The target is the HTH-type transcriptional repressor of iron proteins A, from Gammaproteobacteria.

Target sequence: MNVKTNLMGFDTDLYPQKVLALRVAGIEKEEEAPFHHHHKGQLVMPLTGFAKCYIDDAVWMVPAHCAVWIPSQVPHSNQISMDADVCMLFVDQDIIGMPNKACSLSVTPLLRELIIRLAQEQQNYAKEGAVARLVDVLVDELIVMPTEQFDFPIPSEARLYQIAQRLLTNPGDRKTVGEWAAQFAMSERTLARLVKQEIGLTFGRWRGQLHIVVALQKLSMGESVQRVAEDLGYESVSAFILFFKKTLGRPPKQYMKQR

Starting nanobody, numbered sequentially along the chain: QVQLVESGGGVVQPGRSLRLSCAASGSTSSISFMGWYRQAPGKQRELVASIFVRLRVKNYADSVKGRFTISRDNSKNTMYLQMNSLKPEDTAVYYCYANVKLDDPSGGYTYGDYWGQGTQVTVSS

Folding the sequences together gives this model.
């Protein structure tokens, strides 16, 4: 059963069911409108394409084999790619074991199929019965998924904010920490300290997260690994592949083929 | 704690403009998201426009796209809603909203919702 692509009219708080699933499929996709303030947390799981999300002061990219968890009452905005087929899962805030911070999940094939199956059911399913048992199993799987952080955090400090904006505009900018620091009248040590304080990462790892976000988007759109390496300013395709494998555990082609 | 004070509401004729202001005070550095909501008589409160403070990403309800503009002055901790080409269906009480994100010692965040008291906008001939 296809749910309409416009999610602004769907109010999860009207449903007492502890878990709701929707599947958004179709050719006409629009950027999601501003969130409604609702009590359920949200999982965004693309089946094809990708979702770009704004959550917790960061830009997130969610490709077809990942999901992002958004805790209840967290402001967010989702932009679904034009070719996407996306499952949305809404989880009551009373469910024990869900993270209280936005995170990425590596969704198992079992959990993915349970979510797809639940999305085929009517939202007002019975409190007891086969669908309720399906939901119980789904929750058991969901609360044990490993969490990760595949986001590009945006700092509040004025000079770091400008660096982040320049990197978003040109992700292939390979200026060293020293070169960025000089451009903003800082020592390299000061820049490194501010990034660590605000973001919790080294500068190199912070930029690396942007490279992963951009790489996943470009690869999901069908760009070649070579083109992505060039766009991100890597010296060679091999250097990019090594970075990608080290960060995500698999080379780009293999990673993008997994379901 | 955050306090929100709206101003700028009033009675106007269709086709005219109003500008709403929402001044934030208190622990404003933790505000991560701000928005304007409205509630017409007999209807539920609905989001009109929002802004993600750090990301500077703005969103609008379909009914107001192209007519309303949200903006924020970081130096004054004030959010604005410029409402042009007003229609009778825009009549409502308009509320300022802010979401606060605080680090949680247990690893994660706690979130706080803050609302203004509302300002009436009436569009009638």
């Amino acid at each position: 059963m296809n749910v309409k692509t416009n999610l602004m009219g769907f109010d999860t708080d009207l449903y007492p069911q502890k878990v709701l699933a929707l599947r958004v499929a179709g050719i006409e996709k629009e950027e999601e409108a501003p969130f409604h303030h609702h009590h359920k947390g949200q999982l965004v799981m693309p089946l094809t394409g990708f979702a770009k999300c704004y959550i917790d002061d960061a830009v997130w990219m969610v490709p077809a084999h990942c999901a992002v968890w958004i805790p209840s009452q967290v402001p967010h905005s989702n932009q679904i790619s034009m070719d996407a087929d996306v499952c949305m899962l809404f989880v009551d805030q009373d469910i024990i074991g869900m993270p209280n911070k936005a995170c990425s999940l590596s969704v198992t094939p079992l959990l993915r199929e349970l979510i797809i199956r639940l999305a085929q059911e009517q939202q007002n399913y019975a409190k007891e019965g086969a669908v309720a048992r399906l939901v119980d199993v789904l929750v058991d799987e969901l609360i044990v998924m490993p969490t990760e952080q595949f986001d590009f955090p945006i700092p509040s400090e004025a000079r770091l904010y400008q660096i982040a904006q320049r990197l978003l505009t040109n992700p292939g900018d390979r200026k060293t920490v020293g070169e960025w620091a000089a451009q903003f009248a800082m020592s390299e040590r000061t820049l490194a300290r501010l990034v660590k304080q605000e973001i919790g990462l080294t500068f190199g790892r912070w930029r690396g997260q942007l490279h992963i976000v951009v790489a996943l988007q470009k690869l999901s759109m069908g760009e070649s690994v070579q083109r992505v390496a060039e766009d991100l300013g890597y010296e060679s395709v091999s250097a990019f592949i090594l970075f990608f494998k080290k960060t995500l555990g698999r080379p780009p082609k293999q990673y993008m083929k997994q379901r | 704690q955050v306090q929100l004070v709206e101003s700028g509401g009033g009675v106007v004729q269709p086709g005219r403009s109003l500008r709403l202001s929402c001044a934030a005070s208190g622990s404003t550095s933790s505000i991560s998201f701000m928005g304007w909501y409205r509630q017409a008589p007999g209807k539920q409160r609905e989001l009109v426009a929002s802004i993600f403070v750090r990301l500077r990403v703005k969103n609008y309800a379909d009914s107001v796209k192209g007519r309303f503009t949200i903006s924020r002055d970081n130096s004054k901790n004030t959010m604005y809603l410029q409402m042009n080409s007003l229609k009778p269906e825009d009549t409502a009480v308009y509320y300022c909203y802010a979401n606060v994100k605080l680090d949680d010692p247990s690893g994660g965040y706690t979130y706080g919702d803050y609302w203004g008291q509302g300002t009436q906008v009436t569009v009638s001939s």

All structures and binding effects described here are computed, not measured.

## Mutant 1

Problem: What does V57L+D113E, in CDR2 and CDR3 respectively, do to the starting design?

Solution: Its rank is essentially unchanged. Leu57 meets target Tyr54 as valine does, and Glu113 keeps the hydrogen bond to target His37 while also reaching Gln73. Both longer side chains largely repeat existing interactions, and the starting sequence remains the working design.

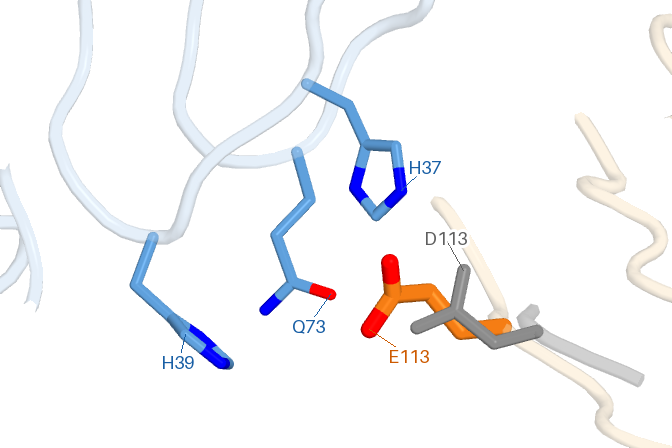
D113E near target His37, His39 and Gln73, with the old side chain gray, the new one orange and target residues blue. Throughout, dashed lines are the polar contacts of just the one model drawn; only those that persist from model to model count as bonds in the text.

## Mutant 2

Problem: How does R56I in CDR2 fare alongside G108Y+Y109Q in CDR3?

Solution: The mutant ranks far worse and cannot be placed reliably. It gives up Arg56's hydrogen bond to target Tyr161 and Tyr109's packing against target Asp56 and Lys101, and adds bulk at flexible Gly108. Any of these could be responsible.

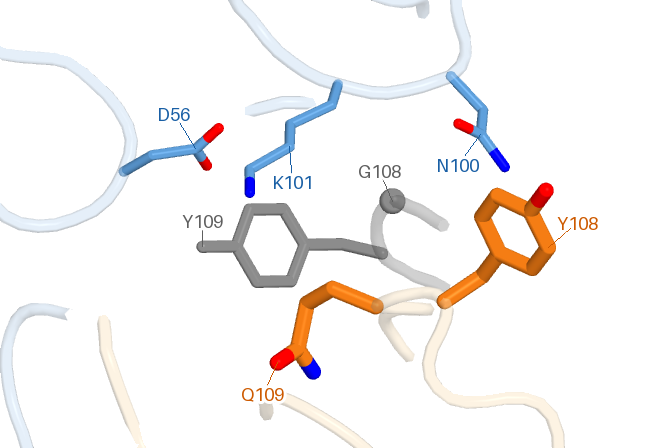
Y109Q and G108Y laid onto the earlier pose, near target Asp56, Asn100 and Lys101.

## Mutant 3

Problem: What follows from S32G+L55D+Y111R, one substitution in each CDR?

Solution: This is a much poorer predicted binder, with no dependable placement. In the working design, Ser32 only grazes the target, Leu55 lies against target Tyr54, Asp57, Ala58 and Ile154, and Tyr111 hydrogen-bonds to target Asp56. A carboxylate plausibly suits Leu55's greasy, partly acidic site badly, though its effect is not isolated.

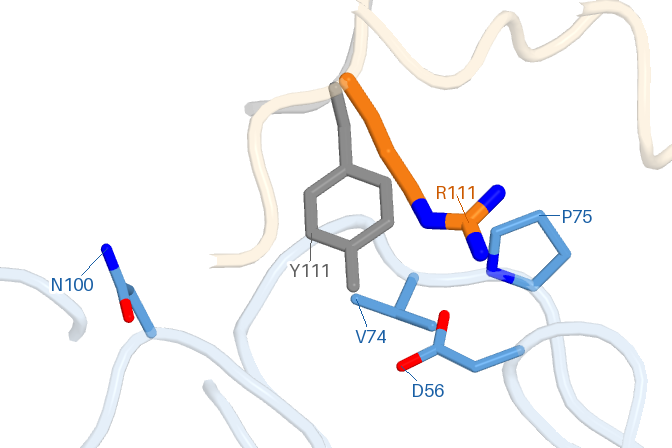
Y111R laid onto the earlier pose, near target Asp56, Val74, Pro75 and Asn100.

## Mutant 4

Problem: What is the effect of R56M in CDR2?

Solution: It is predicted to be harmful, and the binding geometry becomes uncertain. Arg56 both rests against target Tyr161 and hydrogen-bonds to it. Methionine offers a long chain but no hydrogen-bond donor, suggesting that arginine's polar tip matters.

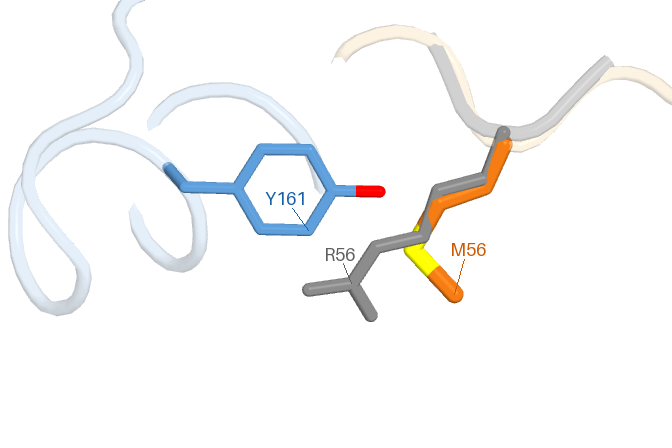
R56M beside target Tyr161.

## Mutant 5

Problem: How does the interface respond to Y109E in CDR3?

Solution: The modelled interface deteriorates sharply, leaving no trustworthy arrangement. Tyr109 lies against target Asp56 and Lys101. Glutamate might pair with that lysine, but losing the ring and putting negative charge near the aspartate probably outweigh any gain.

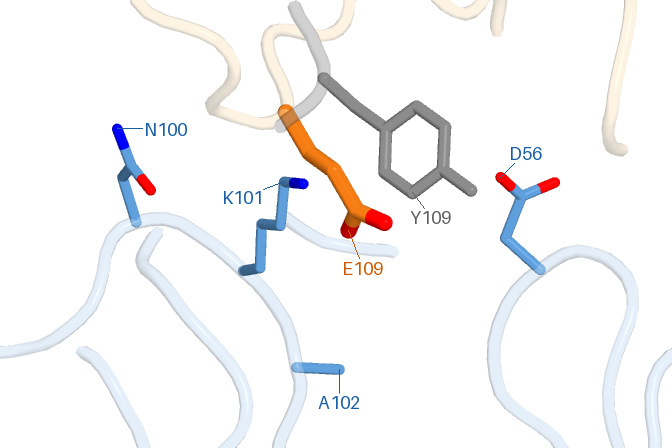
Y109E near target Asp56, Asn100, Lys101 and Ala102.

## Mutant 6

Problem: What does N99Y in CDR3 change?

Solution: It is predicted to be harmless but no help, and is not kept. Tyr99 retains asparagine's contact with target Pro75, reaches His37 and hydrogen-bonds to the Gln73 backbone. Meanwhile binder Lys101 moves its salt bridge from target Asp57 to Asp56 and loses a hydrogen bond to the Asp56 backbone, so gains and losses may cancel.

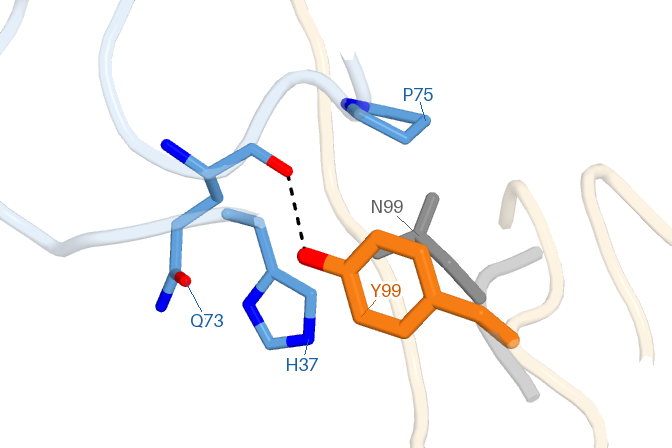
N99Y near target His37, Gln73 and Pro75.

## Mutant 7

Problem: How does S32R+L55F+N99Y, spanning all three CDRs, compare?

Solution: It strongly outperforms in silico and becomes the working design. Where serine only brushes target Asp57, Arg32 forms salt bridges with Asp56 and Asp57, complementing this acidic loop. Phe55 keeps leucine's partners and extends to target Asp56 and Val59, while Tyr99 repeats its contacts from mutant 6. The binder also shifts, drawing its Val57 away from target Tyr54. Since N99Y alone is neutral, the gain probably needs one or both of the other substitutions.

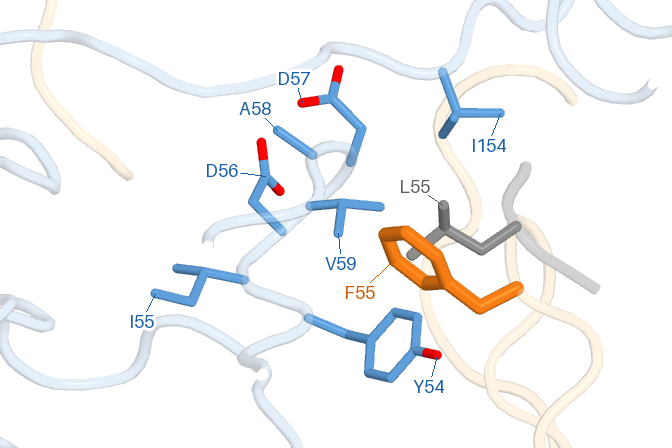
L55F among target Tyr54, Asp56, Asp57, Ala58, Val59 and Ile154.

## Mutant 8

Problem: What happens with R32N+N59D+Y99Q, in CDR1, CDR2 and CDR3?

Solution: Rank falls steeply, and no reliable complex emerges. Neutral Asn32 cannot supply arginine's salt bridges, Gln99 lacks the ring that meets target His37 and Pro75, and Asp59 adds charge where asparagine touches target Pro34. Their separate costs are unknown.

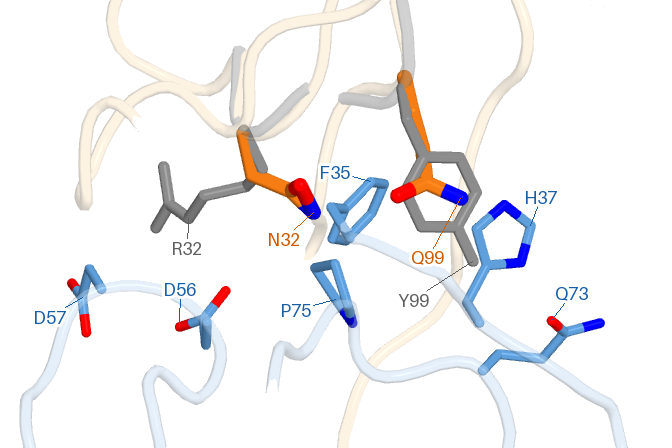
Y99Q and R32N laid onto the earlier pose, near target His37, Asp56, Asp57, Gln73 and Pro75.

## Mutant 9

Problem: How does R54V+N59M in CDR2 perform with Y111V in CDR3?

Solution: It underperforms badly in silico. Val54 touches target Asp57 and Ile154 but loses arginine's salt bridge to the former and hydrogen bond to the latter's backbone. Val111 retains only target Gln73, giving up tyrosine's hydrogen bond to Asp56 and packing with Val74 and Pro75. Met59 still meets target Pro34, so the two valines are the likelier causes.

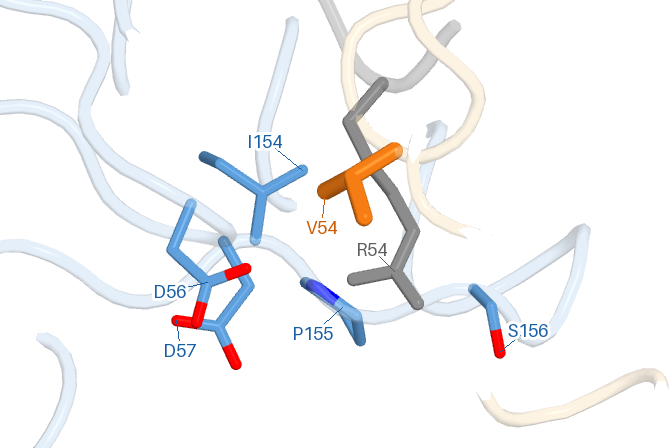
R54V near target Asp57, Ile154, Pro155 and Ser156.

## Mutant 10

Problem: What comes of V57L in CDR2 together with K101R in CDR3?

Solution: The mutant is a better predicted binder and becomes the working design. Val57 has no stable partner in the shifted pose, whereas the longer Leu57 reaches the rings of target Phe35 and Tyr54. Arg101 preserves lysine's salt bridge to target Asp56. The new hydrophobic contacts could explain why V57L appears in a gain here but not in mutant 1, although K101R may contribute.

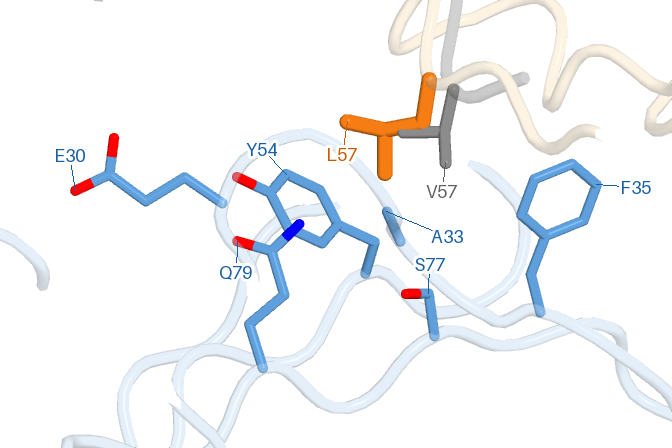
V57L near target Phe35, Tyr54, Ser77 and Gln79.

## Mutant 11

Problem: Where does S29R in CDR1 plus Y97R+Y99N in CDR3 rank?

Solution: It ranks far worse, with no convincing placement. Ser29 and Tyr97 only skim target Ser156 and His37, respectively, whereas Tyr99 hydrogen-bonds to target His37 and the Gln73 backbone. Losing that tyrosine may hurt, but so may the two added arginines.

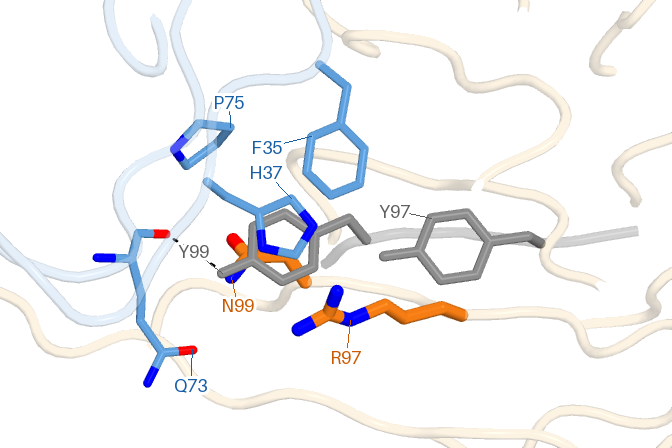
Y99N and Y97R near target Phe35, His37, Gln73 and Pro75.

## Mutant 12

Problem: What does I51V in CDR2 do?

Solution: It is predicted to be helpful and joins the working design. Isoleucine and valine both make only glancing contact with target Phe35, so the contacts do not explain the gain.

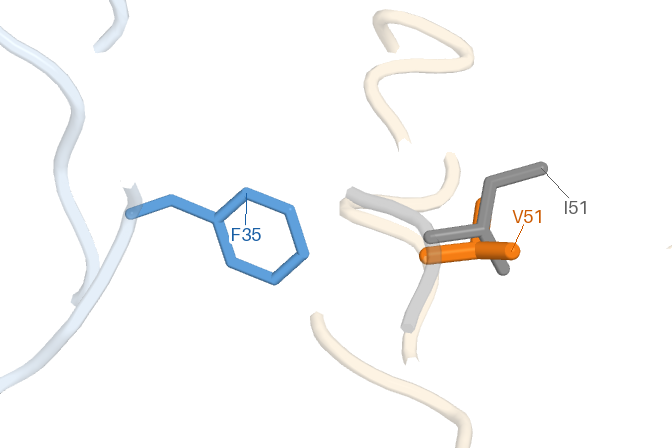
I51V near target Phe35.

## Mutant 13

Problem: How does F33L in CDR1 combine with Y99N in CDR3?

Solution: The modelled interface deteriorates greatly. Leu33 keeps target Phe35 and Pro75 but loses phenylalanine's reach to His36 and His37. Asn99 still touches target His37, without tyrosine's hydrogen bonds or its contact with Pro75. New interactions elsewhere, including binder Tyr97's hydrogen bond to target His37, apparently cannot make up for the lost rings.

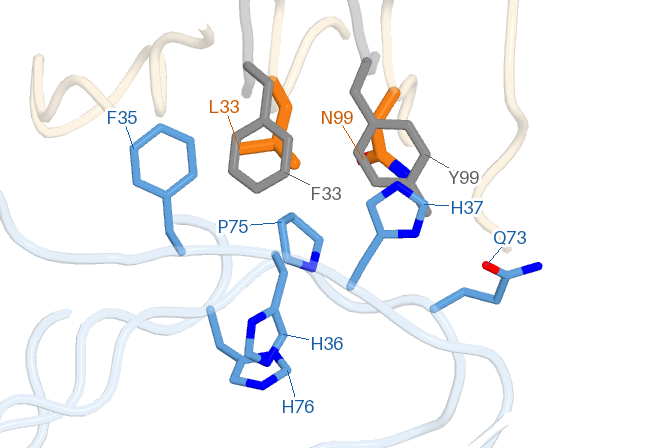
F33L and Y99N near target Phe35, His36, His37, Gln73 and Pro75.

## Mutant 14

Problem: What results from Y99T+D113E, both in CDR3?

Solution: Predicted binding is much poorer. Short Thr99 only grazes target Phe35 and Pro75, tyrosine's hydrogen bonds vanish, and binder Phe33 loses target His36 and His37. Position 113 is peripheral with either acid, and D113E is tolerated in mutant 1, making Y99T the likelier cause.

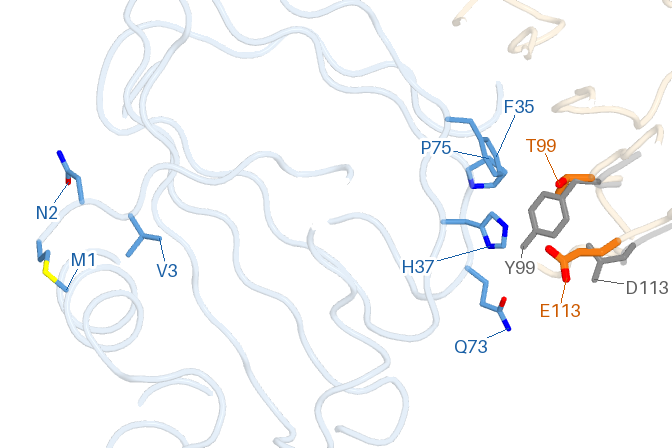
Y99T and D113E near target Asn2, Phe35, His37, Gln73 and Pro75.

## Mutant 15

Problem: How does V51A in CDR2 fare with Y99M in CDR3?

Solution: The pair is predicted to be very harmful. Met99 lies against target Phe35 and Pro75 but cannot reproduce tyrosine's hydrogen bonds, and binder Arg32 and Phe33 both lose target Pro75. Hydrophobic bulk alone seems insufficient at position 99, though Ala51, which loses valine's faint contact with target Phe35, may share the blame.

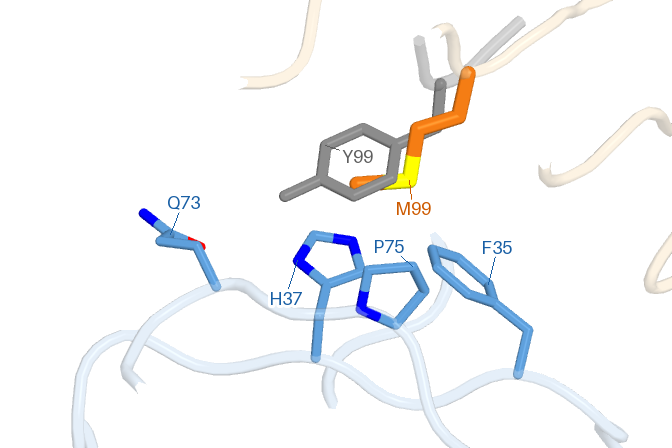
Y99M near target Phe35, His37, Gln73 and Pro75.

## Mutant 16

Problem: What is the outcome of L57D in CDR2?

Solution: It underperforms severely in silico, and its placement is unreliable. Leu57 nestles against target Phe35 and Tyr54. Aspartate removes that hydrophobic surface and would probably have to shed water beside the rings with no opposite charge to compensate.

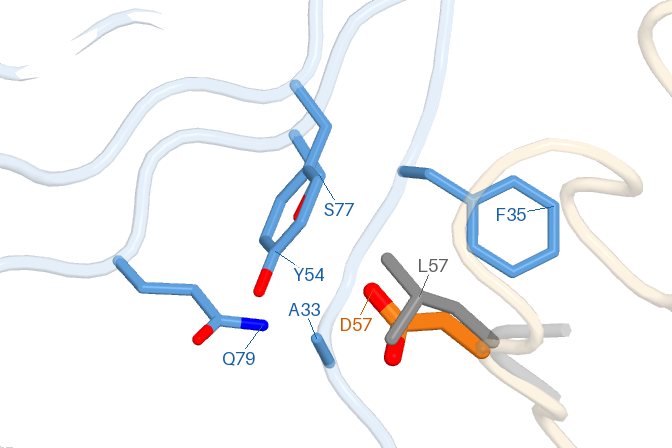
L57D laid onto the earlier pose, near target Phe35, Tyr54, Ser77 and Gln79.

## Mutant 17

Problem: How does V51L in CDR2 compare?

Solution: It ranks about level, so valine stays. Leucine, like valine, only brushes target Phe35. Because leucine is as large as the original isoleucine, smaller size alone is unlikely to explain mutant 12's gain.

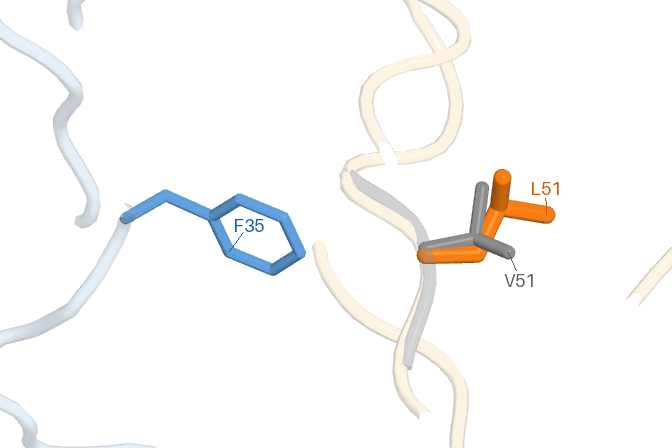
V51L near target Phe35.

## What the predictions favor

The best design is mutant 12, which carries S32R+I51V+L55F+V57L+N99Y+K101R. It ranks far better than the start, and its interface is modelled with confidence.

Final sequence: QVQLVESGGGVVQPGRSLRLSCAASGSTSSIRFMGWYRQAPGKQRELVASVFVRFRLKNYADSVKGRFTISRDNSKNTMYLQMNSLKPEDTAVYYCYAYVRLDDPSGGYTYGDYWGQGTQVTVSS

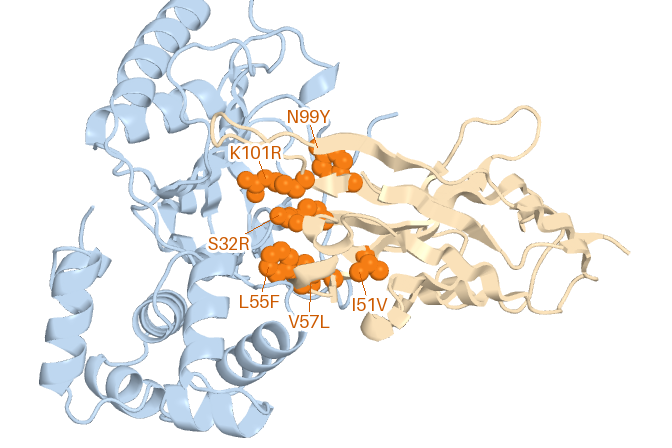
The final complex, target pale blue and binder pale orange, with side chains that differ from the start as orange spheres.

The predictions favor positive charge facing target Asp56 and Asp57, supplied by binder Arg32, Arg54 and Arg101. They also favor Arg56 against target Tyr161, where methionine falls short.

Aromatic and hydrophobic side chains carry much of the rest. Binder Phe33 and Phe52 meet target Phe35 and Pro75, Phe55 covers the Tyr54 to Val59 stretch and Ile154, and Leu57 contacts Phe35 and Tyr54. Tyrosine suits binder positions 99, 109 and 111, apparently by combining a ring with hydrogen bonding, though the evidence at 99 and 111 rests on combined substitutions. Binder position 51 takes valine or leucine about equally.

The clearest things to avoid are acidic residues at binder positions 57 and 109. Less directly, the predictions argue against aspartate at binder position 55 and against stripping away these arginines or aromatic rings.